Client: The target is the HicB family antitoxin of a type II toxin-antitoxin system from Vagococcus fluvialis: MELVEYVAVFQELNDQFYVFFPDLPGVETFGNSLVASKEEAEKILQDSIIDTSNIPVATNIGRFEELYPKDILSLVQAKI

The starting antibody Fv, numbered sequentially along each chain, is: VH: EVQLVESGGGLVQPGGSLRLSCAASEFGFSIKAMSWVRQAPGKGLEWVSVIANNENALYADSVKGRFTISRDSSKNTLYLQMNSLRAEDTAVYYCARMEEPPSFAYWGQGTLVTVSS VL: DIQMTQPPSPLFASVGDRVTITCRASQSISDKLAWYQQKPGKAPKLLIYKTSNLASGVPSRFSGSGSETEFTLTISSLQPDDFATYYCQQGNSLPFTFGQGTKVEIK

The two are predicted to dock like this:
Amino acid sequence: MELVEYVAVFQELNDQFYVFFPDLPGVETFGNSLVASKEEAEKILQDSIIDTSNIPVATNIGRFEELYPKDILSLVQAKI
Amino acid sequence: EVQLVESGGGLVQPGGSLRLSCAASEFGFSIKAMSWVRQAPGKGLEWVSVIANNENALYADSVKGRFTISRDSSKNTLYLQMNSLRAEDTAVYYCARMEEPPSFAYWGQGTLVTVSS
Amino acid sequence: DIQMTQPPSPLFASVGDRVTITCRASQSISDKLAWYQQKPGKAPKLLIYKTSNLASGVPSRFSGSGSETEFTLTISSLQPDDFATYYCQQGNSLPFTFGQGTKVEIK
């Protein structure tokens, strides 16, 4: 079993979260809480990888800490 | 490139219903959040609703419970079902693709909805 | 709701002028600010996203700056094509909101 990891950005919108993956344009969702949003992020990442024969190289989280200093960041895994 | 074309606007009486469609190019549609934004004649822009690729949807309070955003991936089409229409819903309705942070990089040409007796 | 306030319309200017349009948010929106140009009968066109990033195909005479609650769109040398209405928009909080617009008119 092989794993890939990508950084997800969690932007709080009042009591909701906008979630996106900077390395994976268009892989995004909304969640009703941080916990729910992490679960949604895992699902949409997994769904996006299944459909791709070539996957983007993951960027180091440090770069995204510079770009999104006030947002929550998390590493999210998917199985290949 | 993303191309968006709205349709379904028209004249409707208060309390009526209307369904707007937005045809999108196949490129990028199934993996991007899509939104409706409206502009009353001679007025500014007002965000209406957004739907993510996983079909989670958010609404402005002014339309919550009356409007339903949806998408059909097999047709590359975004919909806005508008029920219980009011005069204040009169506007040009645009579909737009949302980018991060939330901003709208691609817009259709708009379709006019007029709610009047 | 976050109120976005722009200068009253119209803003009169001549070709070649440096034009500055401010946008003030009623509470902090970090850097989550976009600028749009709109001409009569047309859809808005994104100019600037994330405060200072130029959208694809937008001339370099457009620039953006600011943070938190105060933001600025600058046109370094106004061209005839730049007479239009300009809107700011915050993407920090629901509902996403726009300024009322600032129309740049020929002096």

Consultant: All structures and binding outcomes here are computed, not measured.

Client: Do heavy-chain K32S, N53S and N54G weaken binding? In CDR-H1, Lys32 grazes target Gly26 and Glu28. In CDR-H2, Asn53 grazes Glu28, while Asn54 hydrogen-bonds to Thr29 and Glu40.

Consultant: No, predicted binding is stronger, and this becomes the running best. Ser32 hydrogen-bonds to the target's Gly26 backbone, and Ser53 takes over the bonds to Thr29 and Glu40. Heavy-chain Ile31 gains a backbone bond with Glu28 and packs against helical Ile44 and Asp47. Smaller side chains may let the loops settle closer, though the credit is shared.

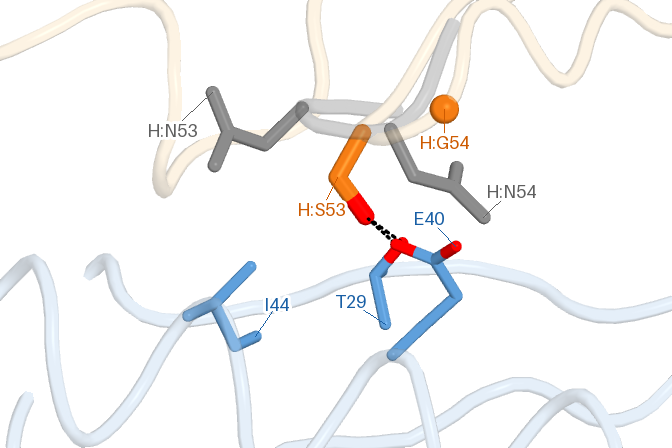
Heavy-chain N53S and N54G near Thr29, Glu40 and Ile44, with the old binder overlaid on the new pose, old side chains gray, new ones orange and target residues blue. Here and below, any dashes link polar atoms that lie close in one sampled model; the text goes by what most predictions agree on, which may be fewer bonds.

Client: Is heavy-chain E99A with light-chain K50E and S93H an improvement or a regression? Glu99 brushes target Tyr18, Gly26 and Glu28, Lys50 rests on Tyr68, and Ser93 skims Leu13 and Asn14.

Consultant: A predicted regression. Ala99's backbone bonds to Tyr18 and His93 stays peripheral, but Glu50 loses contact, and heavy-chain residues 31, 32 and 53 lose hydrogen bonds. Replacing lysine with glutamate may be unhelpful against this acidic target.

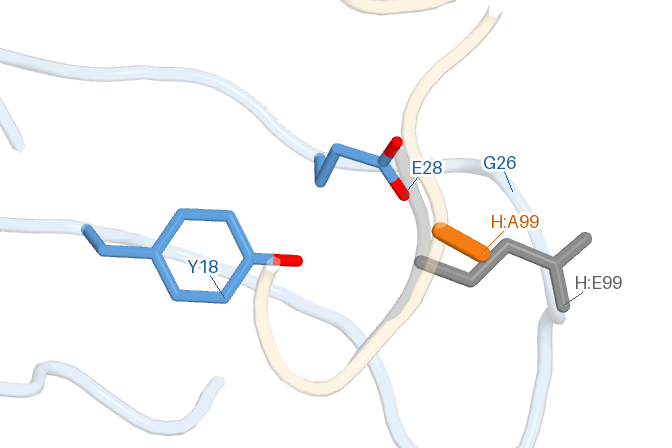
Heavy-chain E99A with target Tyr18, Gly26 and Glu28.

Client: Would heavy-chain L58M and E100D with light-chain L94F make the binder better? Leu58 packs against target Gln16 and Phe30. Glu100, in CDR-H3, bonds to Tyr18 and Glu28 through its backbone, lies on Phe20 and hydrogen-bonds to Tyr68. Leu94 covers Leu13 and makes a backbone bond to Asn14.

Consultant: Probably not; it looks far worse, and no reliable complex emerges. Aspartate may be too short to reach Tyr68, but all three mutations disturb existing contacts.

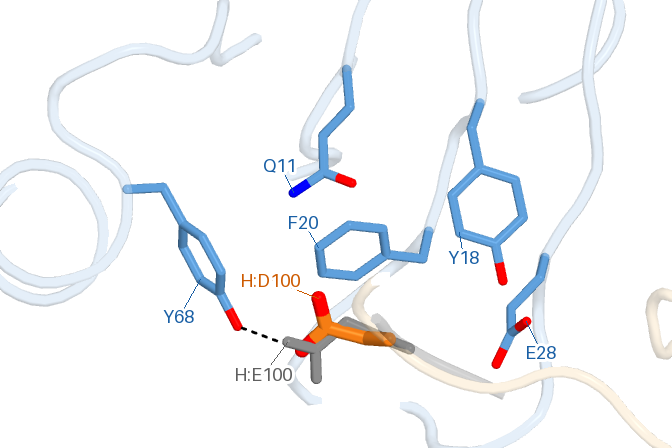
Heavy-chain E100D with target Tyr18, Phe20, Glu28 and Tyr68.

Client: Do heavy-chain S32N and E100F with light-chain K32E make it stickier? Ser32 bonds to target Gly26, Glu100 to Tyr68, and light-chain Lys32 lightly touches Gln11 and Asp71.

Consultant: No, far less sticky in the prediction, with the binding mode unresolved. Glutamate near target Asp71 could be repelled, although the other mutations may matter as much.

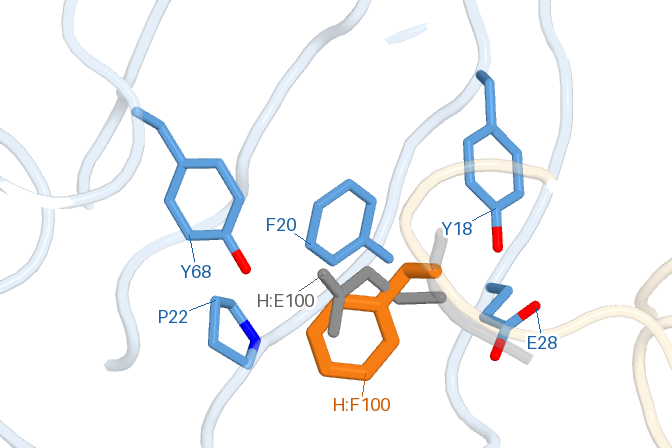
Heavy-chain E100F with target Tyr18, Phe20, Pro22 and Tyr68.

Client: After heavy-chain E100F alone, replacing the glutamate that bonds to target Tyr68, does it bind more or less avidly?

Consultant: Much less avidly, the model suggests. Phe100 packs against Tyr18, Phe20 and Pro22, and light-chain Lys32 forms a salt bridge with Asp71. However, position 100 loses its hydrogen bonds, and heavy-chain Ile31 leaves the helix. In this loop, the ring seems to gain packing at the expense of backbone anchoring.

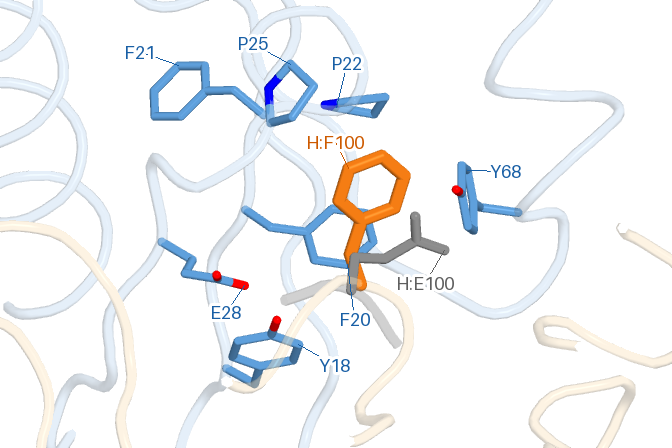
Heavy-chain E100F among target Tyr18, Phe20, Pro22, Pro25 and Tyr68.

Client: Might heavy-chain S32T and E100S with light-chain L94R give a weaker binder? The original residues contact target Gly26, the patch around Phe20, and Leu13, respectively.

Consultant: Yes, a far weaker one is predicted, without a trustworthy placement. Serine probably cannot reach Tyr68, and arginine puts a charge against hydrophobic Leu13; either could contribute.

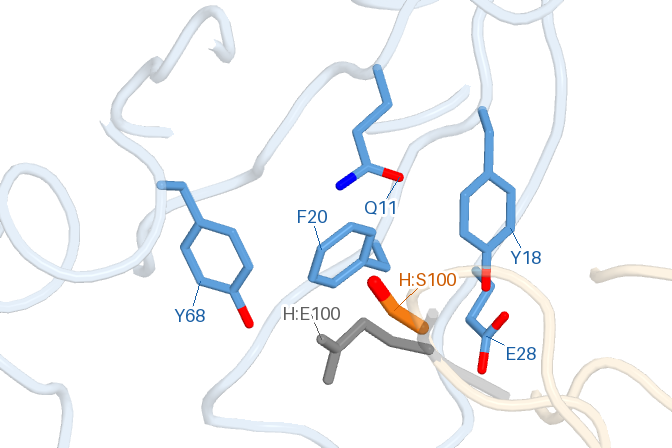
Heavy-chain E100S with target Tyr18, Phe20, Glu28 and Tyr68.

Client: Is heavy-chain A33H with light-chain S93N and F96G a gain or a loss? Ala33 just reaches target Glu28 and Phe30, Ser93 skims Leu13 and Asn14, and Phe96 packs against Leu13.

Consultant: A large predicted loss, leaving the contacts uncertain. Glycine removes the ring that covered Leu13, and histidine may crowd the target's strand.

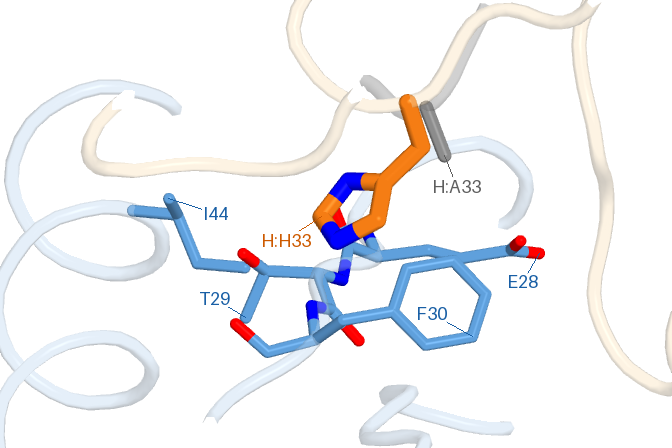
Heavy-chain A33H near target Glu28, Thr29 and Phe30, with the variant overlaid on the earlier design's pose.

Client: Would heavy-chain L58V help? That leucine leans on target Gln16 and Phe30.

Consultant: Probably not; it looks far worse, with no dependable docking. The shorter valine may leave Phe30 poorly covered in this design, though that is a tentative explanation for so large an effect.

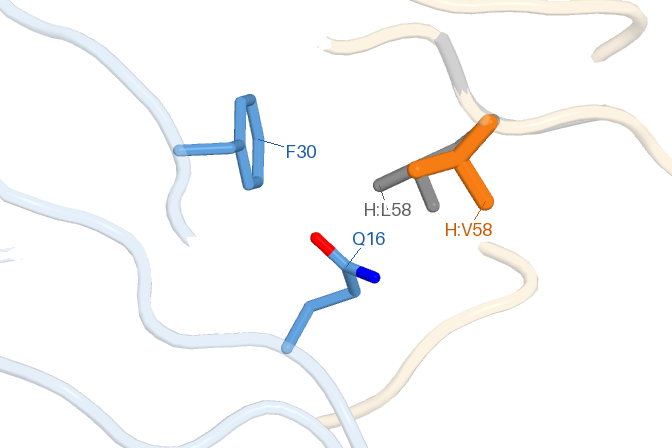
Heavy-chain L58V with target Gln16 and Phe30.

Client: Do heavy-chain S30Y and E100L with light-chain L94T make it stickier? Ser30 grazes target Ile44, Glu100 bonds to Tyr68, and Leu94 covers Leu13.

Consultant: No, it is expected to be far less sticky, and the model cannot place it confidently. Leucine cannot keep the side-chain bond to Tyr68, and threonine offers Leu13 less hydrophobic surface, but neither mutation is isolated.

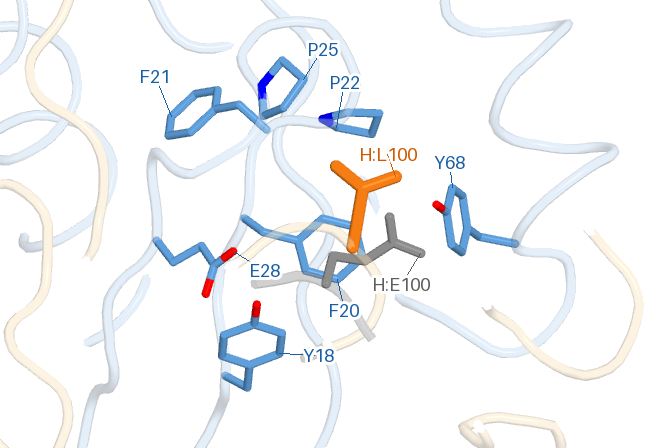
Heavy-chain E100L among target Tyr18, Phe20, Pro22 and Tyr68.

Client: After heavy-chain N56F, is binding more or less avid? Asn56, in CDR-H2, touches target Phe30 and hydrogen-bonds to its backbone.

Consultant: More avid, by prediction, making this the running best. Phe56 spreads across Gln16, Phe30, Gly31 and Asn32. Heavy-chain Ala33 now packs against Phe30 while Leu58 comes off it, and Gly54 gains a backbone bond to Glu40. Broad aromatic coverage of this strand apparently outweighs the lost hydrogen bond.

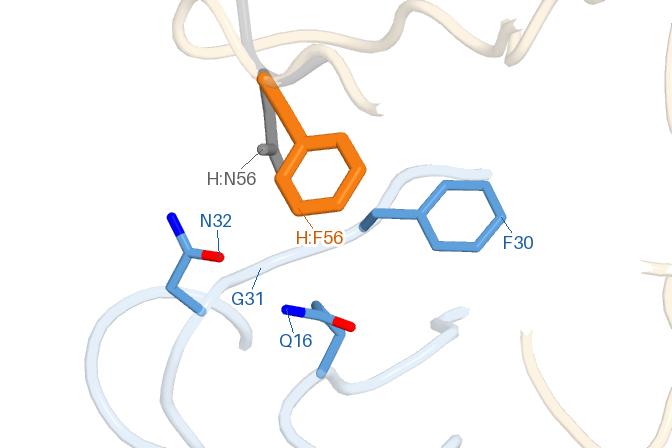
Heavy-chain N56F with target Gln16, Phe30, Gly31 and Asn32.

Client: Do heavy-chain F56E and P102F with light-chain S93Y weaken binding? Phe56 covers that strand, Pro102 sits against target Tyr18, and Ser93 skims Leu13 and Asn14.

Consultant: Yes, severely in the prediction, which yields no credible arrangement. Glutamate would exchange aromatic packing for a charge near target Glu40, and the added rings may not fit.

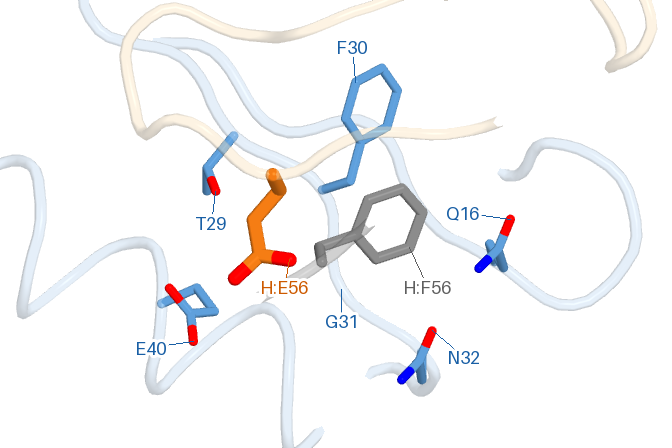
Heavy-chain F56E with target Gln16, Phe30, Asn32 and Glu40.

Client: Is heavy-chain E100F and P101D with light-chain K32R an improvement or a regression? Glu100 bonds to target Tyr18, Glu28 and Tyr68, Pro101 grazes Tyr18, and Lys32 packs against Gln11.

Consultant: A predicted improvement, and the new running best. Phe100 now keeps the backbone bonds to Tyr18 and Glu28 while packing against Phe20, Pro22 and Pro25. Asp101 makes only glancing contacts, and Arg32 holds Gln11 and forms a salt bridge with Asp71. Since E100F alone fared badly, context matters. Removing the neighboring proline may free the loop to seat the ring, but Arg32 and the inherited Phe56 could also contribute.

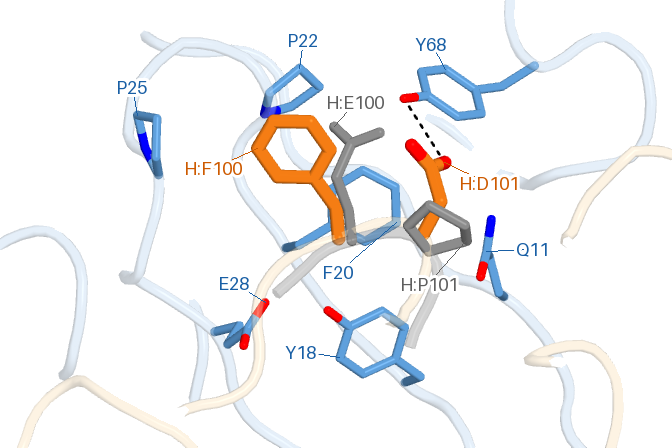
Heavy-chain E100F and P101D with target Tyr18, Phe20, Pro22, Pro25 and Glu28.

Client: Would heavy-chain E55D with light-chain N53I and A55Q make it better? None of these CDR-H2 and CDR-L2 residues consistently touches the target.

Consultant: Probably not; it looks unchanged, so the running best stays. The replacements also remain clear of the target, which likely explains the tolerance.

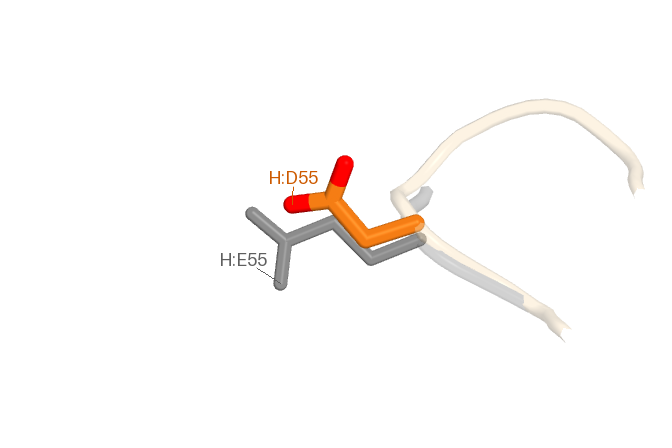
Heavy-chain E55D, with no target residue close enough to draw.

Client: Do heavy-chain A57T, L58I and P102A make it stickier? Ala57 has no lasting contact, Leu58 now only brushes target Gln16, and Pro102 packs against Tyr18.

Consultant: No, about equally sticky as modelled, and they are not kept. Thr57 stays clear, and Ile58 still brushes Gln16. Ala102 retains the packing and gains a backbone bond to Tyr18, but heavy-chain Phe100 loses its own, so the changes may cancel.

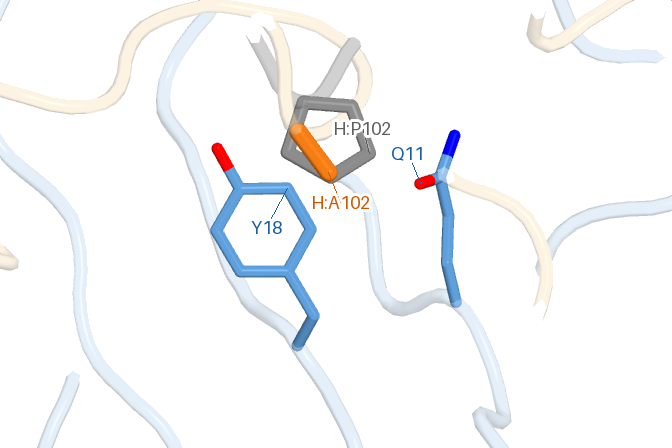
Heavy-chain P102A with target Gln11 and Tyr18.

Client: After heavy-chain S32Y, does it bind more or less avidly? Ser32 hydrogen-bonds to the backbone of target Gly26.

Consultant: Far less avidly, according to the prediction. Tyr32 presses against Gly26 without that bond, and backbone bonds vanish between heavy-chain Ile31 and target Glu28, and between heavy-chain Glu99 and target Tyr18. The ring probably prevents a close approach.

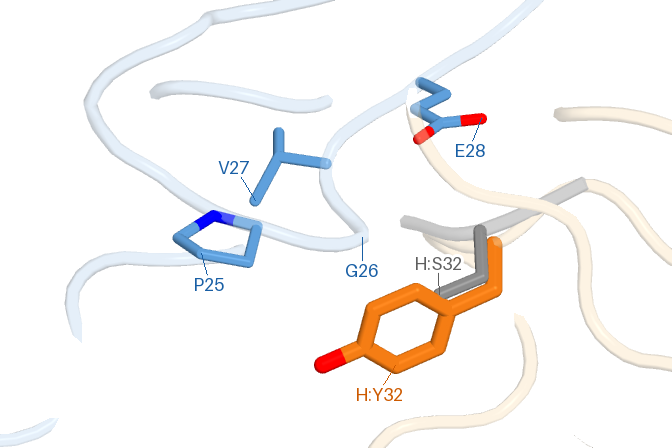
Heavy-chain S32Y with target Pro25, Gly26, Val27 and Glu28.

Client: Might heavy-chain S30I and I31F with light-chain R32M weaken it? Ser30 grazes target Ile44, Ile31 bonds to Glu28 and packs against Ile44, Asp47 and Ser48, and Arg32 contacts Gln11 and Asp71.

Consultant: Yes, predicted binding is weaker. Ile30 reaches Asp47, and Phe31 keeps the backbone bond while packing against Val27, Ile44 and Ser48. Met32 retains Gln11 but cannot form the salt bridge, and heavy-chain Glu99 and Phe100 lose their bonds to Tyr18. The new packing seemingly fails to repay those polar losses.

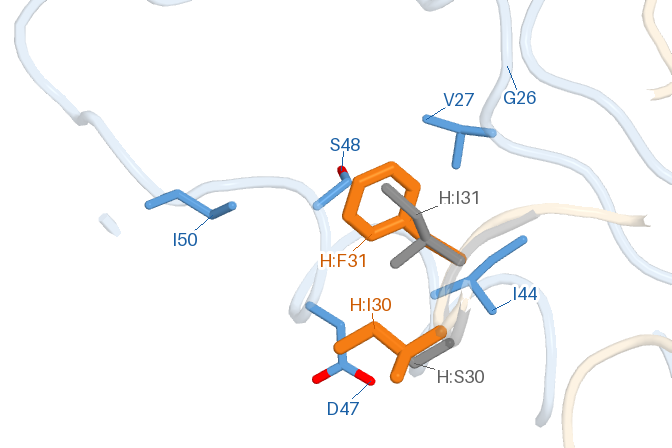
Heavy-chain I31F and S30I with target Val27, Ile44, Asp47 and Ser48.

Client: Is heavy-chain L58I alone an improvement or a regression? Leu58 only brushes target Gln16.

Consultant: Neither; it is predicted to perform on par and is not adopted. Ile58 makes the same light contact. Unlike the earlier valine, it preserves leucine's size, and with Phe56 covering target Phe30, this position may also matter less.

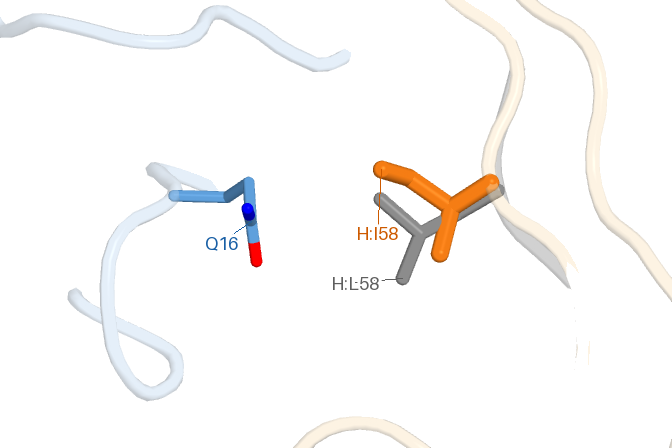
Heavy-chain L58I beside target Gln16.

Client: Would heavy-chain S32K make the binder better? It puts the starting lysine in place of the serine bonded to target Gly26.

Consultant: Probably not; it looks worse. Lys32 lies against Gly26 without the hydrogen bond. Together with the tyrosine result, this suggests that a small hydrogen-bond donor fits best here.

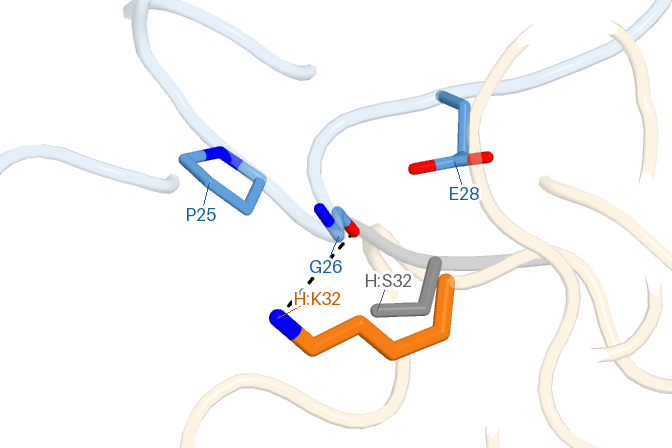
Heavy-chain S32K with target Pro25, Gly26 and Glu28.

Client: Which design comes out best overall?

Consultant: The one carrying heavy-chain K32S, N53S, N54G, N56F, E100F and P101D with light-chain K32R. Its predicted binding is far better than the starting design's, and its interface is modelled with confidence: VH: EVQLVESGGGLVQPGGSLRLSCAASEFGFSISAMSWVRQAPGKGLEWVSVIASGEFALYADSVKGRFTISRDSSKNTLYLQMNSLRAEDTAVYYCARMEFDPSFAYWGQGTLVTVSS VL: DIQMTQPPSPLFASVGDRVTITCRASQSISDRLAWYQQKPGKAPKLLIYKTSNLASGVPSRFSGSGSETEFTLTISSLQPDDFATYYCQQGNSLPFTFGQGTKVEIK

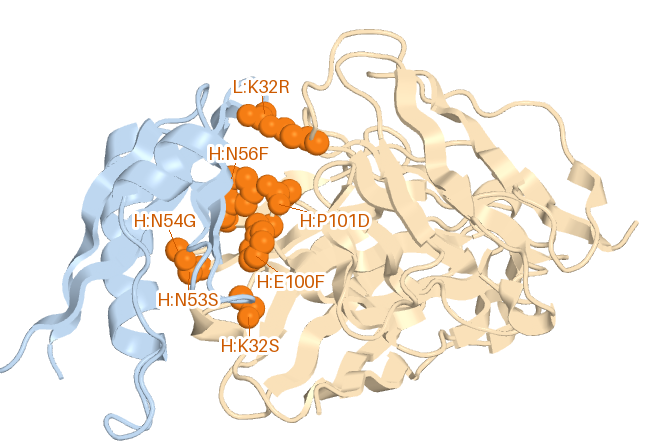
The whole final complex, with the target pale blue, the binder pale orange and side chains that differ from the start as orange spheres.

Client: What does this target want from a binder?

Consultant: The predictions favor close backbone contact, flanked by hydrophobic packing. On the heavy chain, Ile31 bonds to target Glu28 and packs against the helix, while the backbones of Glu99 and Phe100 hold Tyr18 and Glu28. Small residues suit the close approaches: Ser32 at Gly26, and Ser53 with Gly54 at Thr29 and Glu40. An aromatic ring at heavy-chain 56 covers target Phe30, alongside Ala33, Val50 and Met98. Another at 100 fits Phe20, Pro22 and Pro25, but is favored only in the design that also has Phe56, Asp101 and light-chain Arg32.

On the light chain, the favored design keeps hydrophobic Leu94 and Phe96 against target Leu13, positive Arg32 at Asp71, and Lys50 at Leu67 and Tyr68.

The predictions argue against long or bulky side chains at heavy-chain 32, and against shortening Leu58 while it supports Phe30. Less certainly, since those mutations came in groups, they discourage acidic residues at heavy-chain 56 or light-chain 32 and 50, and stripping hydrophobic cover from Leu13. Above all, they disfavor extra packing that costs the backbone bonds to Tyr18 and Glu28.